# Designing a minibinder against Sphingomonas ParE

The target is the plasmid stabilization system protein ParE from Sphingomonas.

Target sequence: MRDWWSGSPARRRASALAPSTVPVVWARVALDDLVAIDAWLDEHVSPATALAMVTAIRRRADFLRDFPYGGRRHRRDTRVLRVLGTPYLIHYRLTAQRCEVLRVYHEREDWREDDAGLRPASARGDQAGLT

Starting binder sequence: DEDLRELRSLGANAVLEGAEGDNSGIREFERVVREFFRRNGTGNDPAFMAIFEYLYERARSERAREVVRELYRRYLEIKREFQ

Modelled complex:
Amino acid sequence: MRDWWSGSPARRRASALAPSTVPVVWARVALDDLVAIDAWLDEHVSPATALAMVTAIRRRADFLRDFPYGGRRHRRDTRVLRVLGTPYLIHYRLTAQRCEVLRVYHEREDWREDDAGLRPASARGDQAGLT
Amino acid sequence: DEDLRELRSLGANAVLEGAEGDNSGIREFERVVREFFRRNGTGNDPAFMAIFEYLYERARSERAREVVRELYRRYLEIKREFQ
């Protein structure tokens, strides 16, 4: 069996996997999550860490423009995407028209049991995310 | 087509996570391949080859290319399960 990456050209263009992008939008609650994360890190760690983390989260969400299904399926029509190199997770919904970021969780939060994602971001940033 | 878009997205994520040493993305890719085969059968080789070639071309490190090869190997193993 010959490996396709060994130099044999493939007829892959016929598959018609057309590239597409979708807009990424942020729910108000998700923006509040970012504000809470920034404020907490700025106060308890450093302004440089807060900036680095918020920047990483926003940049990771931009990945979804090209790869909207990149997060793991969660419940119903939602997905969860890890922010690489950080303890944060992006919880989002994908529709035909857009990716909507619903929440930003710390991986040590009890996010799998969060039915509606309605808990305040300040409550999430307290002690659970530090252990 | 939507299924194949999902597989490409999950493959791209698996490559990024795998290049960092995290195999969670690979496991998710496998799960969705199994679901795809249950719904559609195993006759979509050209589409899957297009996905792997796309990911391989875009891989920016040897570690990333290794993850693409692993995805392909896992795909072949799963295909055998359905034969």
């Amino acid at each position: 069996m010959r490996d396709w990456w060994s130099g044999s050209p493939a007829r892959r263009r016929a598959s018609a996997l057309a590239p597409s992008t979708v807009p990424v939008v942020w729910a108000r609650v998700a923006l509040d999550d970012l504000v809470a994360i920034d404020a907490w890190l700025d106060e308890h760690v450093s302004p440089a860490t807060a900036l680095a983390m918020v920047t990483a989260i926003r940049r990771r969400a931009d990945f979804l423009r090209d790869f909207p299904y990149g997060g793991r399926r969660h419940r119903r029509d939602t997905r969860v995407l890890r922010v690489l190199g950080t303890p944060y997770l992006i919880h989002y919904r994908l529709t035909a028209q857009r990716c909507e970021v619903l929440r930003v969780y710390h991986e040590r939060e009890d996010w799998r049991e969060d039915d509606a994602g309605l808990r305040p971001a300040s409550a999430r940033g307290d002690q659970a995310g530090l252990t | 087509d939507e299924d194949l878009r999902e597989l490409r997205s999950l493959g791209a994520n698996a490559v990024l996570e795998g290049a960092e040493g995290d195999n969670s993305g690979i496991r998710e890719f496998e799960r969705v391949v199994r679901e795809f085969f249950r719904r559609n059968g195993t006759g979509n080789d050209p589409a899957f080859m297009a996905i792997f070639e796309y990911l391989y071309e875009r891989a920016r490190s040897e570690r990333a290319r290794e993850v693409v090869r692993e995805l392909y190997r896992r795909y072949l193993e799963i295909k055998r399960e359905f034969q």

Nothing here is measured in a lab: every structure and every outcome is a computed prediction.

## Binder helices 3 and 4, facing target F67 and W5

Binding is evaluated for the binder changes Y54F and R63A, which together are predicted to help. Binder position 54, in helix 3, rests against target F67 with or without its hydroxyl, while position 63, in helix 4, has no lasting target contact in either form. Elsewhere, binder E17 gains a contact with target L84.

A less polar ring may suit the neighboring target phenylalanine, but neither change is tested alone, so neither can take the credit. Both are carried forward in the best design so far.

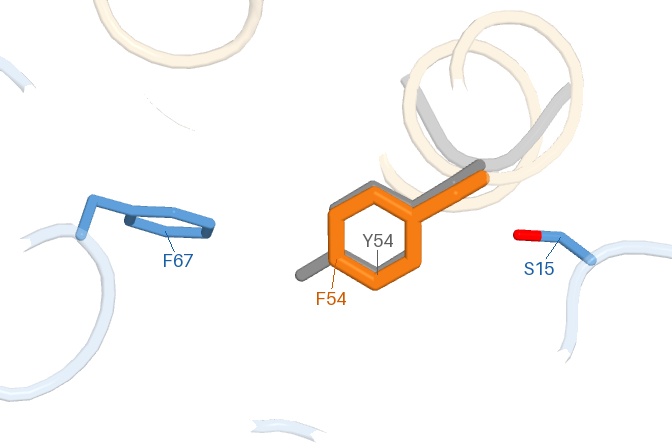
Y54F beside target S15 and F67, with the old side chain in gray, the new one in orange and the target residues in blue. Only one of the repeated predictions is pictured each time, with dashes for its possible hydrogen bonds; some don't hold up in repeat predictions, and the text doesn't count them.

The model estimates that R69F, in binder helix 4, diminishes binding. The phenylalanine keeps the arginine's contact with target W5 and also reaches target M1, while binder L4 meets target L17. However, binder Y56 leaves target W4, and binder R31 no longer lies near target R73. This mixed exchange offers no clear cause, and binder R69 stays.

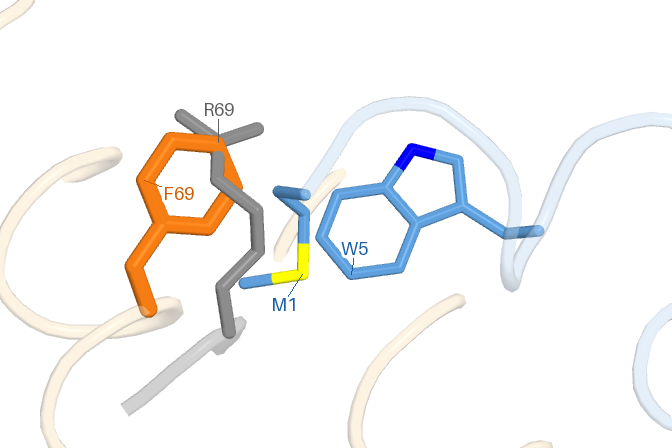
R69F beside target M1 and W5.

## Binder helix 2 and target R72

For E28D, in binder helix 2, the predicted verdict is much worsened binding. The glutamate lies against target R72, and the aspartate, one methylene shorter, keeps that contact and adds a salt bridge to the same arginine. The contacts do not explain the loss, but they show that a new salt bridge need not make a better design. The change is dropped.

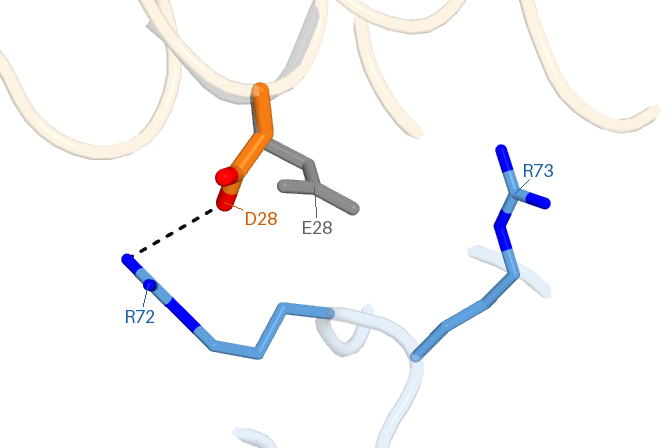
E28D beside target R72 and R73.

The computed effect of E28K on binding is strongly detrimental. Where binder E28 rests against target R72, the lysine variant cannot be placed on the target with confidence. Repulsion is a plausible contributor, since the change brings a positive charge toward target R72 and R73. The binder keeps E28.

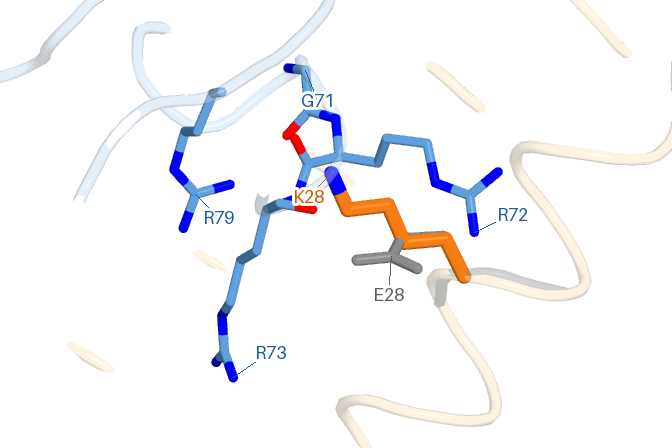
E28K laid onto the earlier design's pose, with target G71, R72, R73 and R79.

## The target loop around Y69, and target W4

Binding is next evaluated for S9H, in binder helix 1, which is predicted to help. The serine touches target F67 and Y69 and hydrogen bonds to the backbone of that tyrosine. Histidine preserves all of this and also reaches target P68. Elsewhere, binder V32 settles against target R73, and binder R8 loses a hydrogen bond to the backbone of target L17.

A reasonable inference is that the flat imidazole ring covers more of this ring-rich loop while still allowing the hydrogen bond. This variant becomes the best design so far.

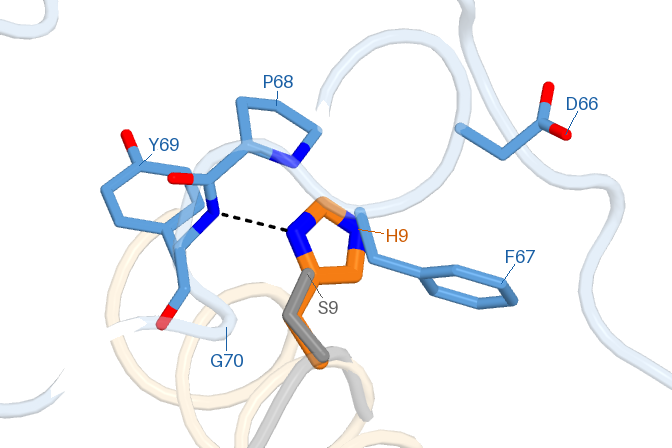
S9H beside target D66, F67, P68, Y69 and G70.

The model estimates that F52Y, in binder helix 3, leaves binding about the same. Either ring lies against target W4, and the added hydroxyl finds no partner on the target. The shared aromatic ring seems to be enough for this contact, and binder F52 is retained.

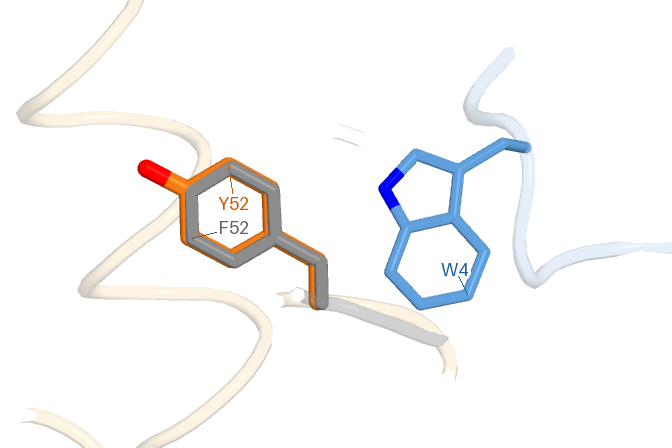
F52Y beside target W4.

## Binder helices 1 and 2 along the target's arginines

For E6Y, in binder helix 1, the computed verdict is far worse binding. The glutamate lies against target Y69 and R79 and forms salt bridges with target R73 and R79. With tyrosine, the model finds no reliable arrangement of the complex. A bulky neutral ring probably cannot stand in for a carboxylate between these arginines, so the change is discarded.

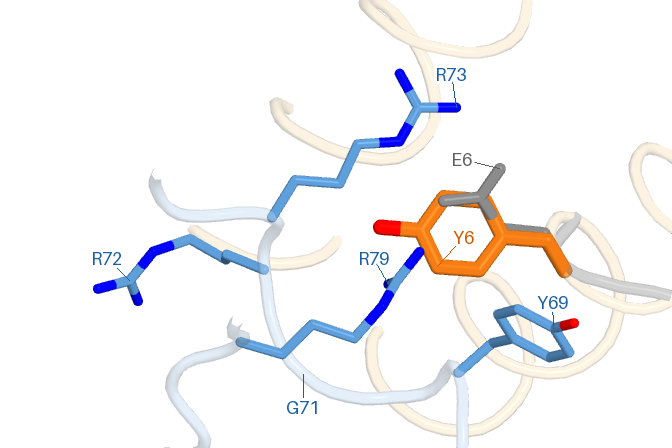
E6Y laid onto the earlier design's pose, with target Y69, R72, R73 and R79.

The predicted effect of E28L on binding is strongly detrimental. In the best design so far, binder E28 both touches target R72 and hydrogen bonds to the backbone of target R73. The leucine variant has no dependable placement. Leucine offers a hydrocarbon surface but no side-chain hydrogen bond, which suggests that the polar tip matters. Binder E28 stays.

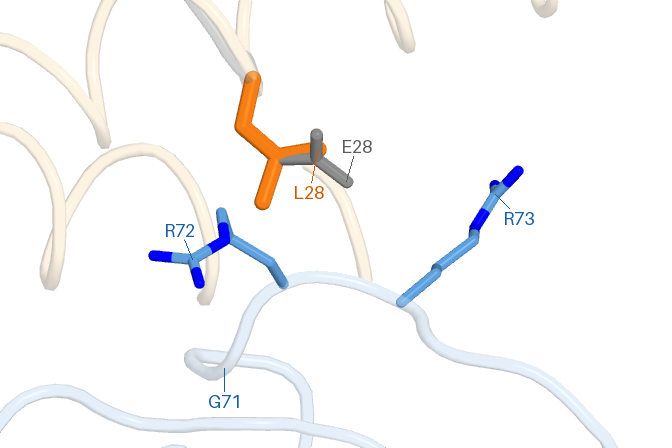
E28L laid onto the earlier design's pose, with target G71, R72 and R73.

Binding is evaluated for E6Q, which is predicted to hurt it greatly. The glutamine still touches target Y69, but a hydrogen bond to target R79 replaces the salt bridges to target R73 and R79. Binder E28 and V32 also lose their contacts with target R73.

Glutamine is nearly the same size and shape as glutamate, so this comparison points to the negative charge as an important feature of binder position 6. The change is not kept.

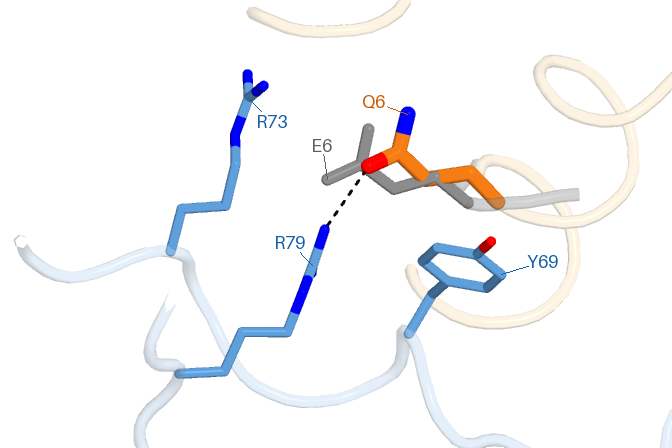
E6Q beside target Y69, R73 and R79.

The model estimates that E28D, now made in the binder carrying H9, diminishes binding. The aspartate still touches target R72 but loses the hydrogen bond to the backbone of target R73, and binder R31 is no longer near that arginine. The shorter acid is unfavorable in both backgrounds, suggesting that reach matters as well as charge. The glutamate is retained.

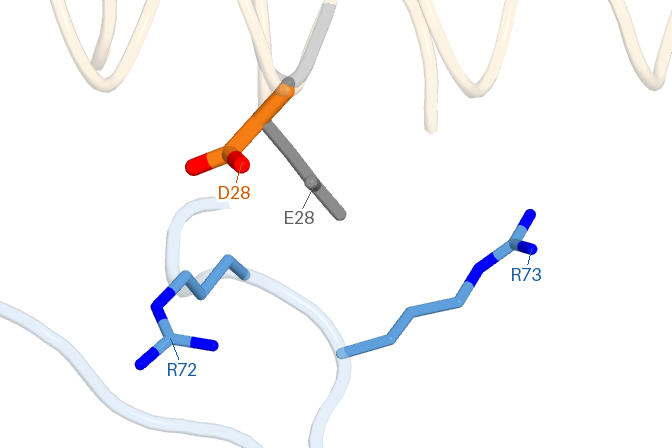
E28D beside target R72 and R73.

For H9D with N13Q, both in binder helix 1, the predicted verdict is much worsened binding. Binder D9 keeps the histidine's contacts with target F67 and Y69, including the backbone hydrogen bond, but loses target P68. Binder N13 touches target F63 and G70 and hydrogen bonds to target R60 and the G70 backbone. The longer glutamine trades all of that for a contact with target L81.

Binder S24 gains a hydrogen bond to target R82, while binder E28 and V32 lose their hold on target R73. Either change could be responsible for the outcome, and neither is kept.

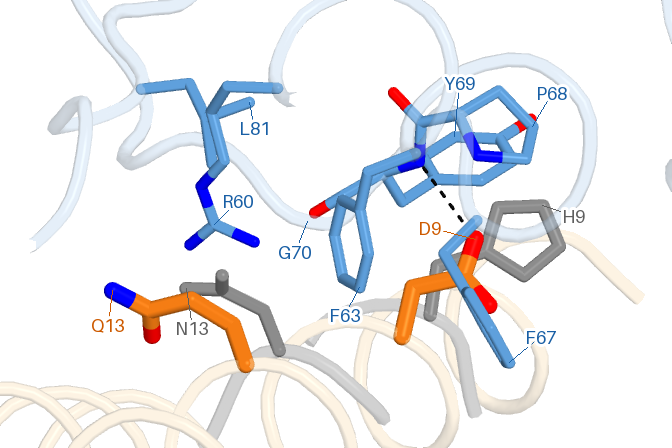
H9D and N13Q beside target R60, F63, F67, P68, Y69, G70 and L81.

The modelled effect of E28F on binding is strongly detrimental. The variant has no trustworthy position on the target, so there are no new contacts to compare with the glutamate's at target R72 and R73. Taken with aspartate, lysine and leucine, this suggests that binder position 28 needs a carboxylate held at glutamate's length. The change is dropped.

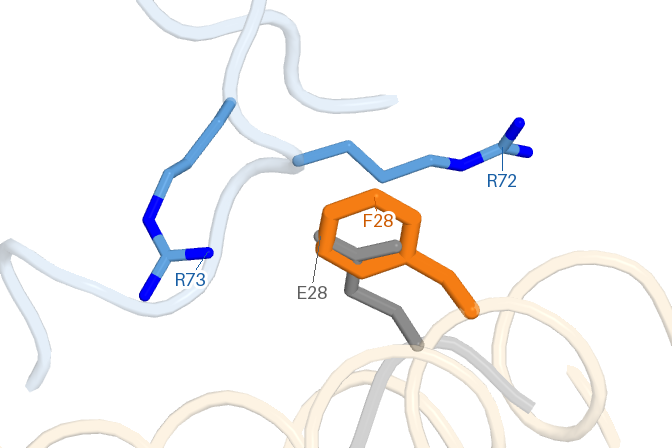
E28F beside target R72 and R73.

Binding is evaluated for E17D in binder helix 1 with V32L in helix 2, a pair predicted to hurt it greatly. Beforehand, binder E17 only grazes target R60, R82 and L84, and binder V32 rests against target R73. Afterward, the model cannot settle the binder on the target with confidence. The shorter acid may lose reach, or the larger leucine may crowd the arginine, but the pair cannot separate these possibilities. Both changes are discarded.

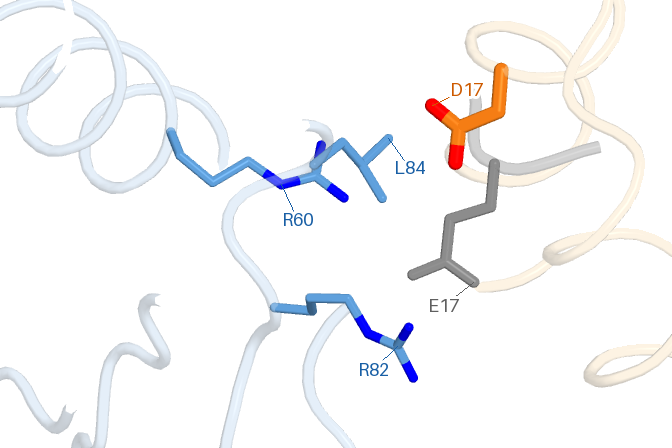
E17D beside target R60, R82 and L84.

## Binder helix 4, outside the contact surface

The model estimates that L76E, in binder helix 4, boosts binding. Neither the leucine nor the glutamate makes a lasting target contact, and elsewhere binder Y56 loses its contact with target W4, so the contacts do not account for the gain. Extra negative charge might suit this arginine-rich target at a distance, though that is conjecture. The variant becomes the best design so far.

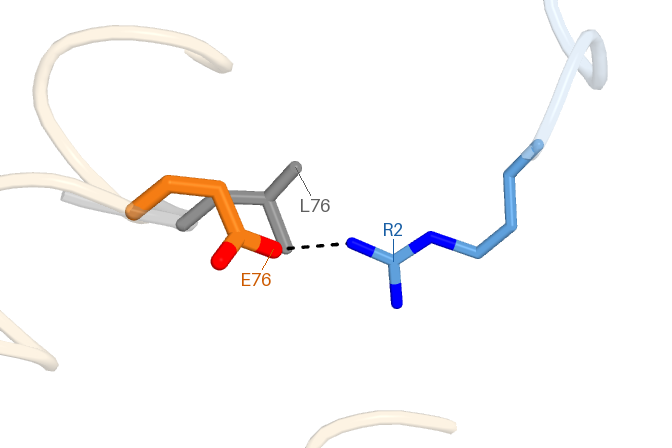
L76E shown with target R2.

## The target surface from R60 to R79, and the binder's periphery

For H9K, the computed verdict is far worse binding. Binder H9 covers target F67, P68 and Y69, whereas the lysine variant yields no convincing complex. A flexible, positively charged chain probably fits this loop less well than a compact ring does, particularly with target arginines in the vicinity. The binder keeps H9.

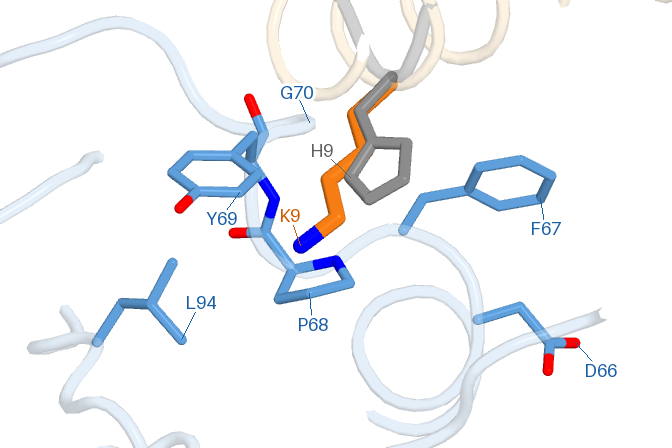
H9K laid onto the earlier design's pose, with target D66, F67, P68, Y69 and G70.

The predicted effect of N13T with R31D on binding is strongly detrimental. Threonine at binder position 13 keeps the hydrogen bond to the backbone of target G70, but loses the bond to target R60 and the packing against target F63 and G70. In binder helix 2, R31D removes a positive charge near target R73, yet the aspartate finds no lasting partner. Binder E17 also loses its salt bridge to target R60, and binder R58 leaves target F67.

Losing the asparagine's network may outweigh any relief from repulsion, although neither change is isolated. Neither is carried forward.

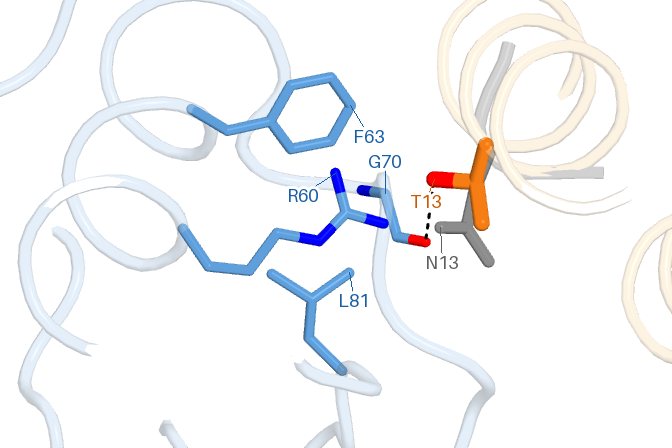
N13T beside target R60, F63, G70 and L81.

Binding is evaluated for E57R, in binder helix 3, which is predicted neither to help nor to hurt. The position has no lasting target contact with either charge, which may be why it tolerates the reversal. The result also cautions against treating the binder's net charge as a general rule. Binder E57 stays.

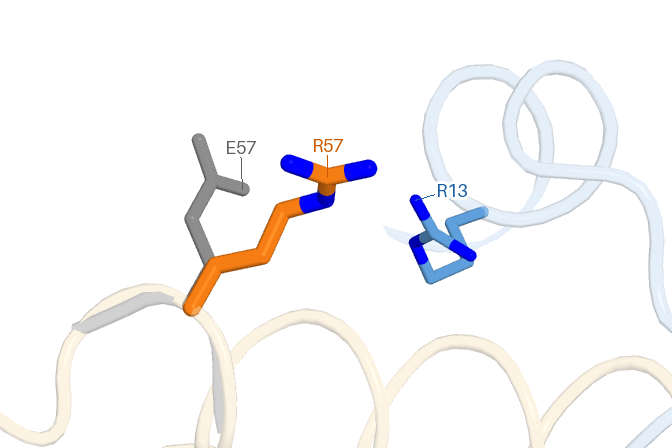
E57R shown with target R13, with the old binder laid onto the new pose.

The model estimates that E6D sharply diminishes binding. Binder E6 bridges target R73 and R79, but the aspartate variant cannot be positioned reliably, despite having the same charge. Alongside the glutamine and tyrosine variants, this suggests that the site needs both a negative charge and enough length to reach the arginines. The change is dropped.

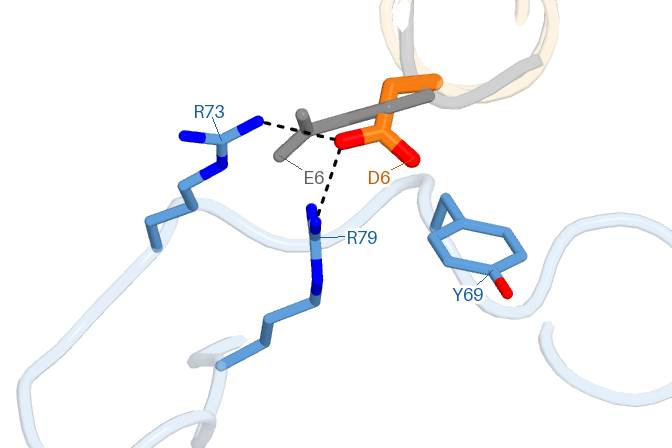
E6D laid onto the earlier design's pose, with target Y69, R73 and R79.

## The interface as a whole

The best design overall carries S9H, Y54F, R63A and L76E. It is predicted to bind far better than the starting design, and its interface is modelled with confidence.

Final binder sequence: DEDLRELRHLGANAVLEGAEGDNSGIREFERVVREFFRRNGTGNDPAFMAIFEFLYERARSEAAREVVRELYRRYEEIKREFQ

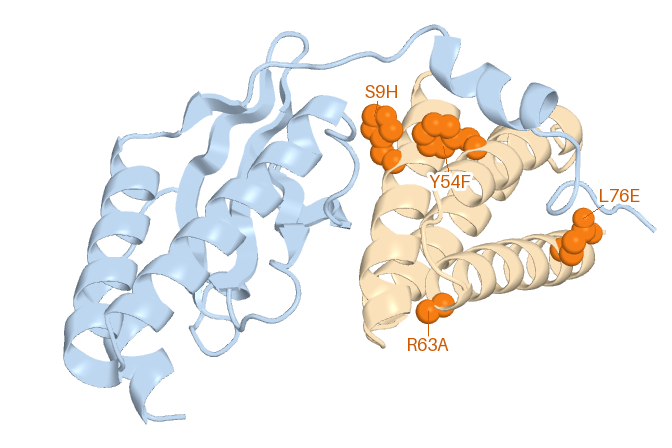
The whole final complex, with the target in pale blue, the binder in pale orange and the side chains that differ from the start as orange spheres.

The predictions favor precisely placed glutamates against the target's arginines. Binder E6 pairs with target R73 and R79, and binder E28 lies against target R72 while bonding to the backbone of target R73. Binder E17, D22 and E35 add salt bridges to target R60, R82 and R73, respectively, though their individual importance is untested.

Along the target loop from F67 to G70, the predictions favor histidine at binder position 9. They also support keeping asparagine at binder position 13, with the caveat that it is only ever replaced alongside another change. Aromatic side chains complete the surface, with binder F54 against target F67 and binder F52, Y56 and Y72 around target W4 and W5. Tyrosine serves about as well as phenylalanine at binder position 52, whereas binder position 69 fares better with arginine than with phenylalanine.

The predictions argue against lysine at binder position 9 and against judging a change by its added contacts alone. Most consistently, they disfavor shortening the glutamates at binder positions 6 and 28 or giving up their negative charge.